Designing a nanobody against TusB

The site on TusB, a protein from Endozoicomonadaceae bacterium Pac_P3-11-1, posed a mixed chemical problem. Greasy helical side chains lay near exposed backbone groups and charges of both signs, so a binder had to cover nonpolar surface while replacing the hydrogen bonds that water would otherwise make. All structures here were modelled, and every gain or loss in binding was computed, with no experiment to confirm it.

Target sequence: MNTLHIVNKPGSPLALCQRAILPDDGILFIEDGVYCIKENLDDMKNLTQEQSIYCLKTDCQARGIVTIHPHISVIDYDIFVTLSCQYDQVISWF

Starting nanobody: DVQLQESGGGLVQAGGSLRLSCAASGSLLDMIDVGWWRQAPGKEREFVARIDYRGETDLADSVKGRFTISIDSAENTLALQMNRLKPEDTAVYYCFARGARIYWGQGTQVTVSS

Co-folded model of the target and the binder:
Amino acid sequence: MNTLHIVNKPGSPLALCQRAILPDDGILFIEDGVYCIKENLDDMKNLTQEQSIYCLKTDCQARGIVTIHPHISVIDYDIFVTLSCQYDQVISWF
Amino acid sequence: DVQLQESGGGLVQAGGSLRLSCAASGSLLDMIDVGWWRQAPGKEREFVARIDYRGETDLADSVKGRFTISIDSAENTLALQMNRLKPEDTAVYYCFARGARIYWGQGTQVTVSS
Repeated sequence: MNTLHIVNKPGSPLALCQRAILPDDGILFIEDGVYCIKENLDDMKNLTQEQSIYCLKTDCQARGIVTIHPHISVIDYDIFVTLSCQYDQVISWF
Repeated sequence: DVQLQESGGGLVQAGGSLRLSCAASGSLLDMIDVGWWRQAPGKEREFVARIDYRGETDLADSVKGRFTISIDSAENTLALQMNRLKPEDTAVYYCFARGARIYWGQGTQVTVSS
């Protein structure tokens, strides 16, 4: 069983997600959560290379985030919908 | 589960070319992105190139203009054409595919002698 974790802002949502996330899980940064990619390097170091890390393209573009670590997949909303069906469950950390 | 198998590595002199190939047991076109990472002795694995589901490519600055990444959808293989090779390109090259899970190949050795 694997979970897609959705994080919409830095701080407590990310911290709580990191406590729950398992090796086969994925994490998707949306809205202000995309700032975690650039501003929370220590938090990103807690995620293994075995976990899929995604961010929404439109949220990154709206916030001027153009240089993104290659370990992170930049996805469109339709791929987000597809992923939510491929994972066994989805948990939002807002 | 997707299984990935690399081939095409070997020994080549600086300035030479190699073409790496990665055969996949599952459809590469169903992945969010597919690509190549490499690991030199004593170093962490580093990004080389990827193609995403949109067909957009991204290459590490160190290989831009020298390496080309492509997918043969009919053969379901991922390729890395490496031109103007330098000794610093010496590494084990890993094929990788990402969907809801991340899949890695076993790696193929590329050695570039001066």

Residues are numbered sequentially along each chain, without an antibody numbering scheme. Changes always refer to the binder, and the starting nanobody served as the first lead.

1. R50K + Y53T + I102M. In CDR2, R50 hydrogen-bonded to the backbone of target P70 and I72, while Y53 bonded to target D76 and packed against I79. In CDR3, I102 lay against target E50, Q51 and S52. The mutant scored far below the current lead. K50 kept the backbone bonds, but T53 made no steady contact and M102 retained only target S52. Losing the aromatic ring was one plausible cost.

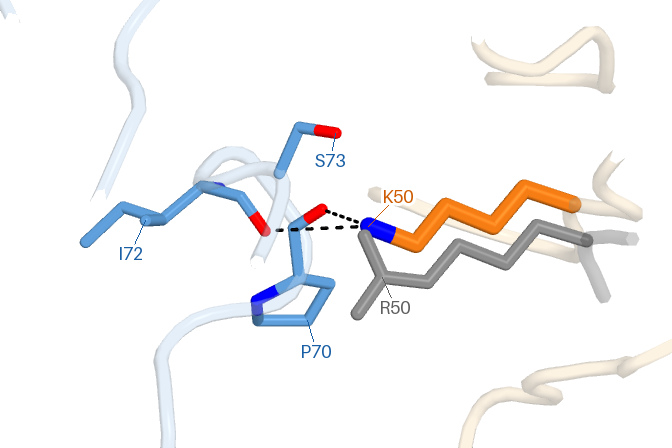
R50K beside target P70, I72 and S73, with the old side chain gray, the new one orange and the target blue. These views use one predicted model apiece and draw its polar contacts as dashes; a bond that most other predictions lack is treated as absent in the text.

2. Y53N + R101K. Y53 bridged target D76 and I79, and R101 in CDR3 formed a salt bridge with target D24. Predicted affinity fell sharply. No reliable pose emerged. Lysine preserved the charge, so suspicion fell more on asparagine, which lacks tyrosine's reach and nonpolar face.

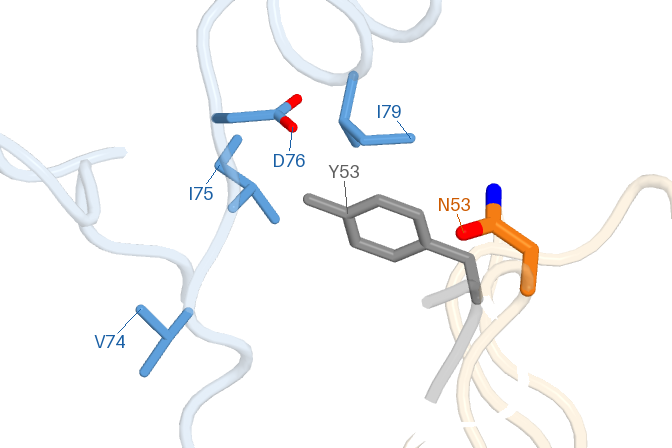
Y53N near target V74, I75, D76 and I79.

3. G99F + I102V. G99 in CDR3 made backbone hydrogen bonds to target S52 and Y54, and I102 packed along target E50 to S52. This mutant scored about level with the current lead and was not kept. F99 packed on target Q86, V102 retained E50, and binder A100 took over the backbone bonds. Gains and losses apparently cancelled.

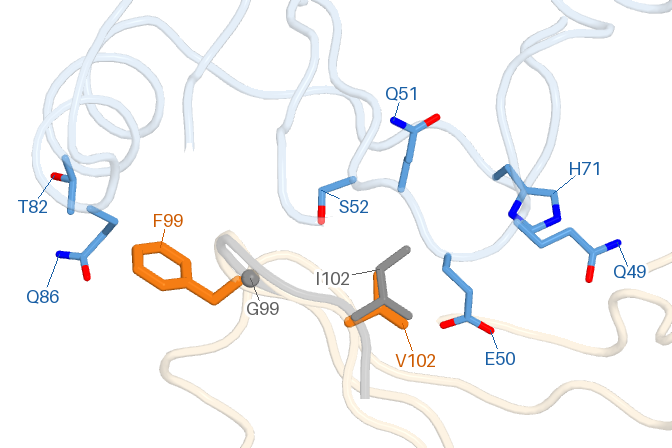
G99F and I102V near target E50, Q51, S52 and Q86.

4. I32W + Y53V + R98N. I32 in CDR1 sat against target Y54, I79 and L83, and Y53 spanned D76 and I79. R98 in CDR3 bonded to target S73 and the backbone of P70 and H71. The mutant underperformed badly in silico. It could not be placed with confidence, perhaps because tryptophan crowded the nonpolar patch while valine withdrew from it.

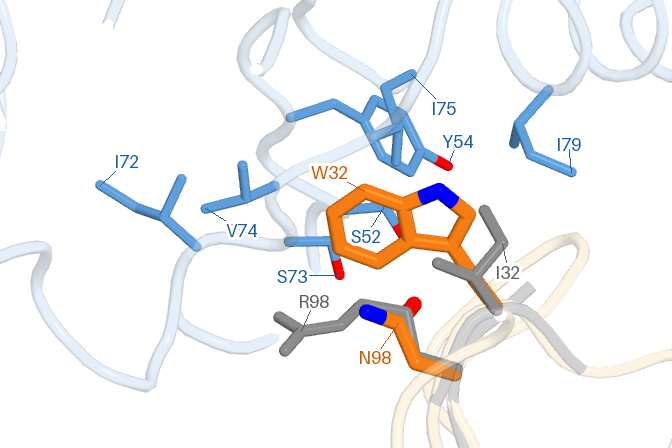
I32W and R98N near target Y54, S73 and I79.

5. R54D + G99H + I102K. Binder R54 in CDR2 paired with target D76 but lay near the like charge of target K57. G99 offered only backbone bonds, and I102 only packing. The mutant was predicted to bind more tightly and became the current lead. Binder D54 now paired with target K57, although it sat near the acidic D76. H99 bonded to target Q86 and packed on L83, while K102 bonded to the backbone of target T48 and Q51. These added polar partners probably outweighed the lost contacts, though no single change could be credited.

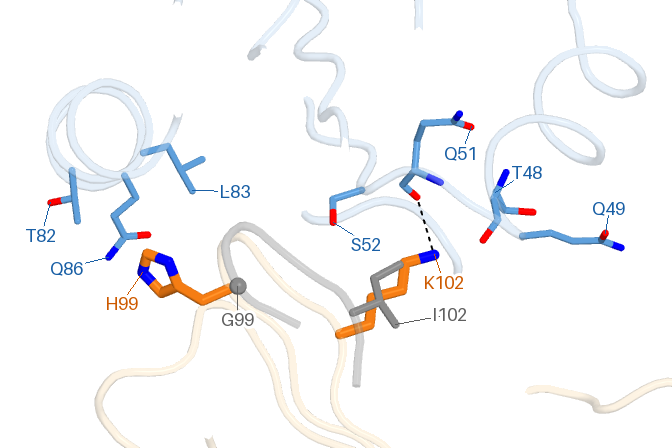
G99H and I102K near target T48, Q51, L83 and Q86.

6. Y53H + H99R + A100P. Y53 packed on target I75, D76 and I79, H99 bonded to Q86 and the Y54 backbone, and A100 rested on Y87. Predicted affinity fell. H53 kept only target I79 and R99 merely grazed Q86, although P100 packed on Q86 and Y87. The extra packing seemingly did not repay the lost hydrogen bonds.

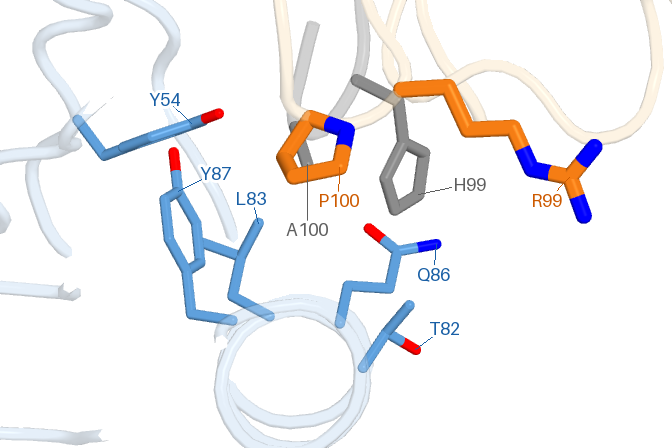
H99R and A100P near target L83, Q86 and Y87.

7. R98L + H99Y + K102V. R98 bonded along target P70 to S73, H99 to Q86, and K102 to the backbone of T48 and Q51. The mutant scored well below the current lead. Its pose was uncertain. Leucine and valine side chains cannot donate hydrogen bonds, so removing both basic residues together may have left CDR3 poorly anchored.

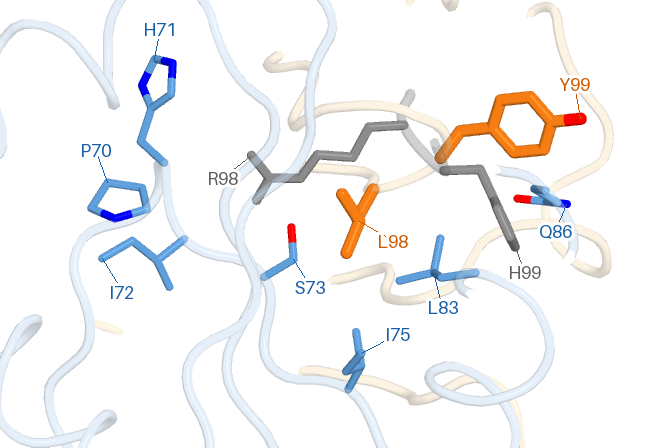
R98L and H99Y near target P70, H71, S73 and Q86.

8. D33F + R50S + R101W. D33 in CDR1 bonded to target S73 and R50 to the backbone of P70 and I72, while R101 no longer had a steady partner. Much weaker binding was predicted. No dependable pose was found. Phenylalanine could not replace the carboxylate's bond, and serine was probably too short to reach the target loop.

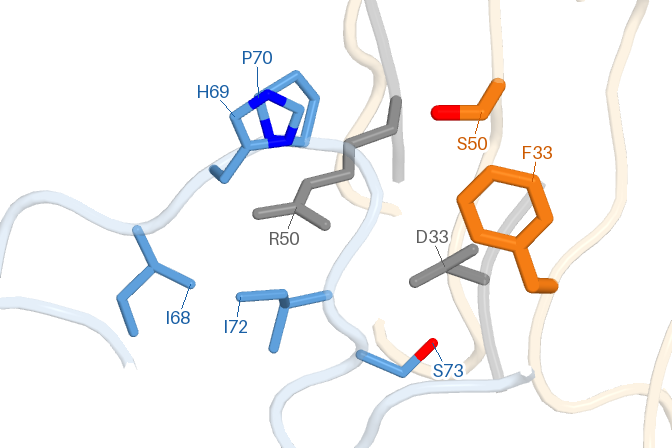
R50S and D33F near target P70, I72 and S73.

9. D33L + D54Q + H99F. Binder D33, D54 and H99 engaged target S73, K57 and Q86, respectively. The mutant underperformed by a wide margin in silico. L33 hardly met target S73, and Q54 traded the salt bridge for a hydrogen bond. F99 packed broadly on target I79, T82, L83 and Q86, but this apparently could not offset the weakened polar contacts.

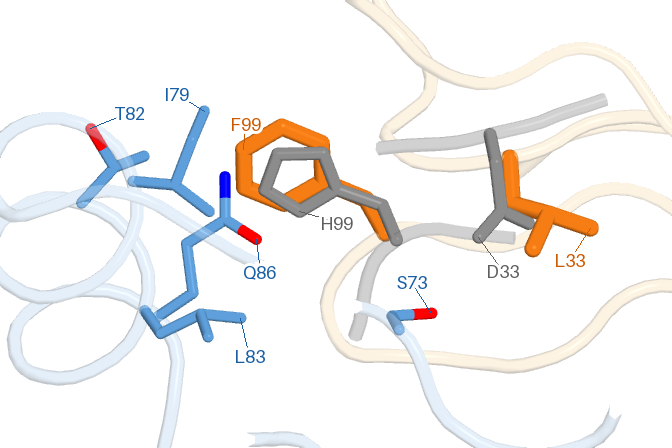
H99F and D33L near target S73, I79, L83 and Q86.

10. D33I + R50N + A100P. D33 and R50 held target S73 and the nearby loop backbone, and A100 touched target S52 and Y87. Predicted affinity dropped steeply. The model gave no trustworthy pose. Proline had been accommodated in mutant 6, which pointed more toward the changes at 33 and 50.

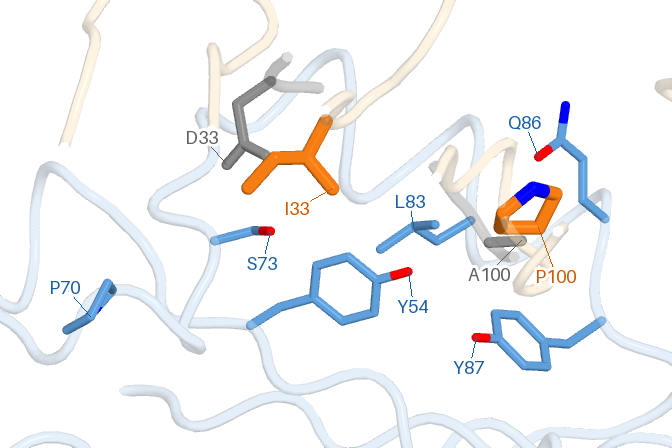
A100P and D33I near target S73, Q86 and Y87.

11. T57I + R98A + A100D. Binder T57 in CDR2 had no steady contact, R98 bonded along target P70 to S73, and A100 touched target S52 and Y87. The mutant outperformed the current lead in silico and replaced it. I57 remained free and A98 only brushed target S73, while D100 made backbone bonds to target S52 and Y87. K102 gained target E50 and the H71 backbone, and framework W104 bonded to E50. R98 was thus dispensable here, possibly because its removal let CDR3 settle differently.

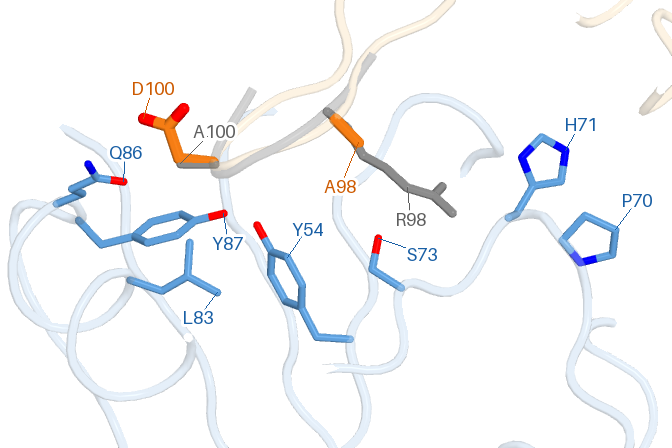
A100D and R98A near target H71, S73 and Y87.

12. R50K + K102F. R50 bonded to the backbone of target P70 and I72, and K102 to that of Q49, Q51 and H71. The mutant was predicted to bind far more weakly. K50 kept its bonds, but F102 offered only packing, and W104 lost target E50. A ring probably suited this carbonyl-lined spot less than an amine, though R50K may also have contributed.

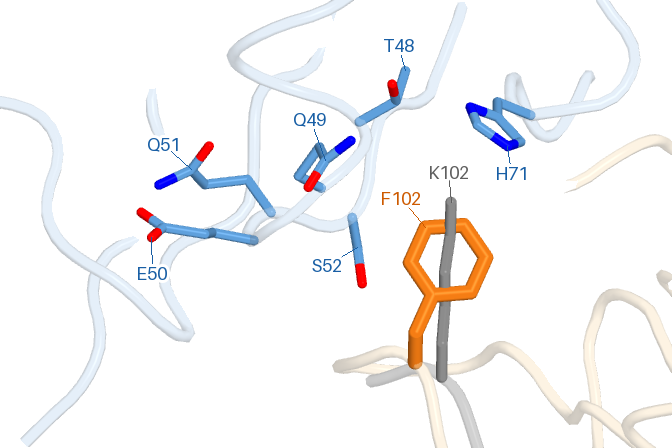
K102F near target Q49, E50, Q51 and H71.

13. E56T + D58T. Neither of these acidic CDR2 residues touched the target steadily. Predicted affinity rose, and this mutant became the current lead. The threonines made no steady contact either, and D100 lost its packing on target Y87. The contacts did not explain the gain, although reduced negative charge might have helped.

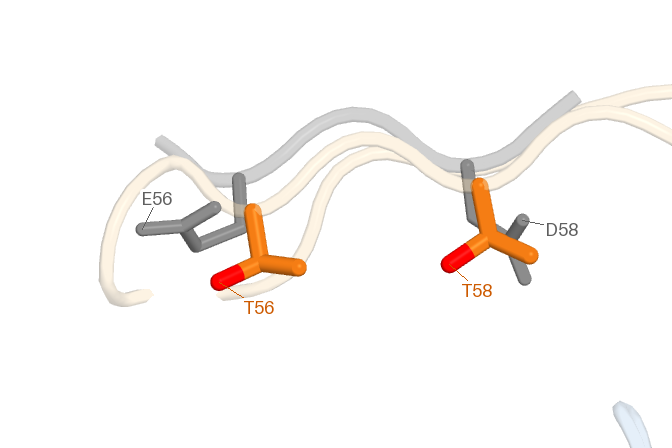
E56T and D58T, with no target residue close enough to be drawn.

14. R50N + D100E + R101E. R50 held the backbone of target P70 and I72, D100 bonded to target S52 and Y87, and R101 skimmed S52. The mutant fell far short of the current lead in silico. No clear pose formed. Asparagine likely lacked the reach needed at 50, and the added negative charge may have compounded the loss.

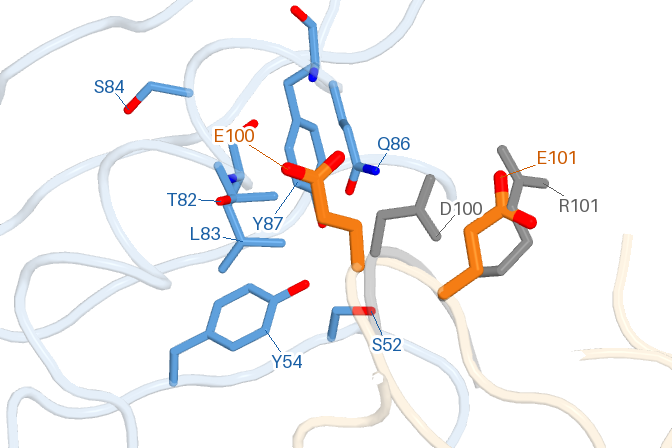
D100E and R101E near target S52, Q86 and Y87.

15. Y53R + D54N + H99I. Binder Y53 and D54 both engaged target K57, with Y53 also covering I75, D76 and I79, while H99 bonded to target Q86. Computed affinity fell heavily. The pose was unresolved. Swapping an acid for an amide and adding arginine beside the target's lysine plausibly turned attraction into repulsion.

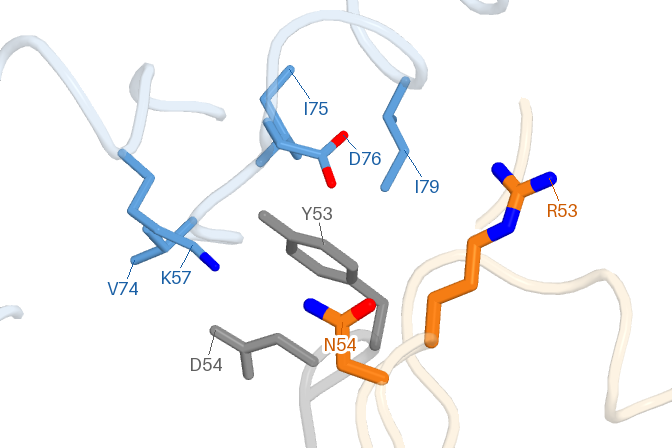
Y53R and D54N near target K57, D76 and I79.

16. D33S + D52S + Y53R. D33 bonded to target S73, binder D52 in CDR2 grazed V74, and Y53 lay between target K57 and I79. This mutant scored far lower than the current lead. Its placement was unreliable. Serine can hydrogen-bond but lacks aspartate's reach and charge, and arginine was probably a poor substitute for the ring.

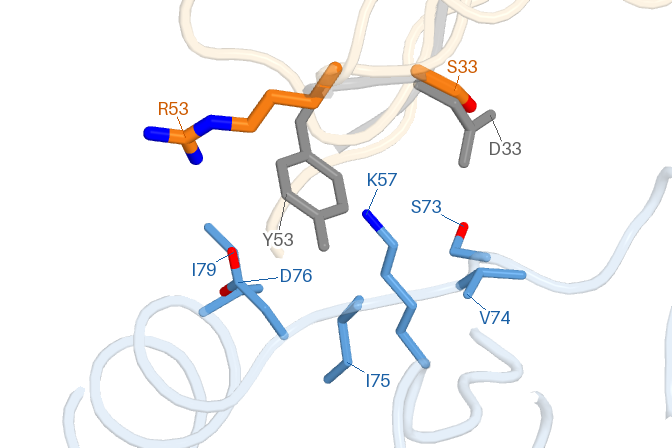
Y53R and D33S near target K57, S73, D76 and I79.

17. D33V + Y53S + R101N. D33 held target S73, Y53 covered I75, D76 and I79, and R101 lightly touched target S52. The prediction was for much weaker binding. No convincing pose appeared. Valine removed a hydrogen-bond acceptor and serine kept a hydroxyl without the ring, and either loss could have mattered.

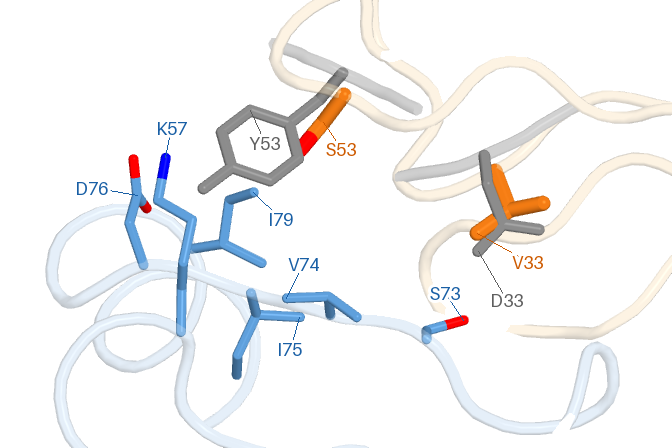
D33V and Y53S near target S73, I75, D76 and I79.

18. I32W + R50F + R101L. I32 nestled among target Y54, I75, I79 and L83, R50 bonded to the P70 and I72 backbone, and R101 skimmed target S52. The mutant greatly underperformed in silico. The model could not settle on a pose. Tryptophan may have been too bulky, and phenylalanine's side chain had no donor for the backbone carbonyls.

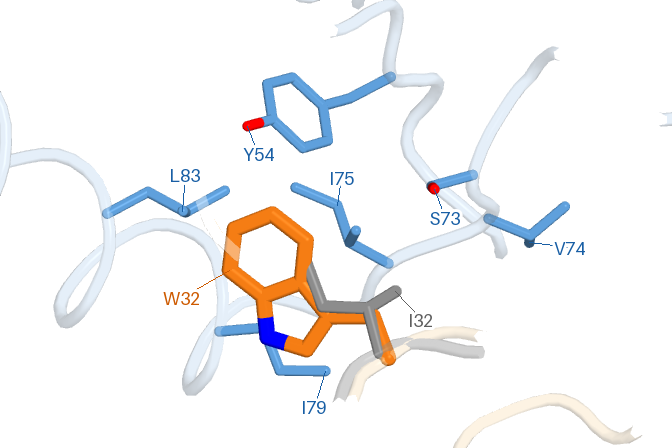
I32W near target Y54, I75, I79 and L83.

The best design overall was mutant 13, predicted to bind far more tightly than the start, with a confidently modelled interface. It carried R54D + E56T + T57I + D58T + R98A + G99H + A100D + I102K.

Final nanobody: DVQLQESGGGLVQAGGSLRLSCAASGSLLDMIDVGWWRQAPGKEREFVARIDYDGTITLADSVKGRFTISIDSAENTLALQMNRLKPEDTAVYYCFAAHDRKYWGQGTQVTVSS

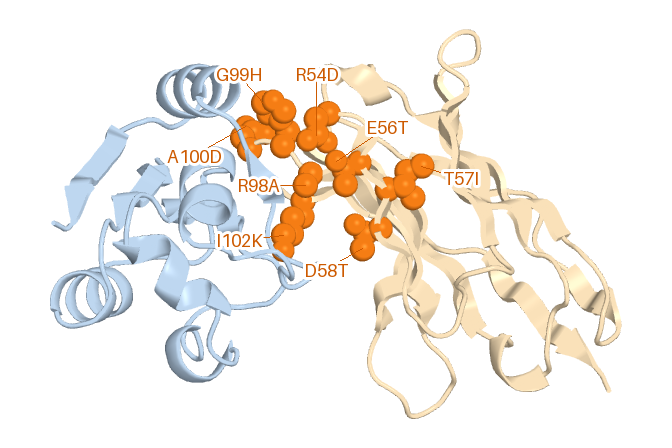
The final complex, with the target pale blue, the binder pale orange and the side chains that differ from the start as orange spheres.

The predictions favored a compact nonpolar core ringed by hydrogen bonds. Binder I32 supplied a branched aliphatic side chain for target Y54, I75, I79 and L83, Y53 added a ring with a hydroxyl, and framework W37 and F47 covered target P70. Around them, the favored binder had an acid at 33 for target S73, arginine at 50 for the loop backbone, and an acid at 54 for target K57. In CDR3 it had histidine at 99 for target Q86, backbone bonds from D100, and lysine at 102 for exposed carbonyls, with W104 bonding to target E50. Alanine sufficed at 98, and neutral residues were preferred at 56 and 58.

The predictions argued against replacing D33, R50 or Y53, enlarging I32 to tryptophan, or trading the polar contacts at 54, 99 and 102 for neutral or greasy alternatives. Because every mutant combined changes, these preferences remained inferences from the overall pattern.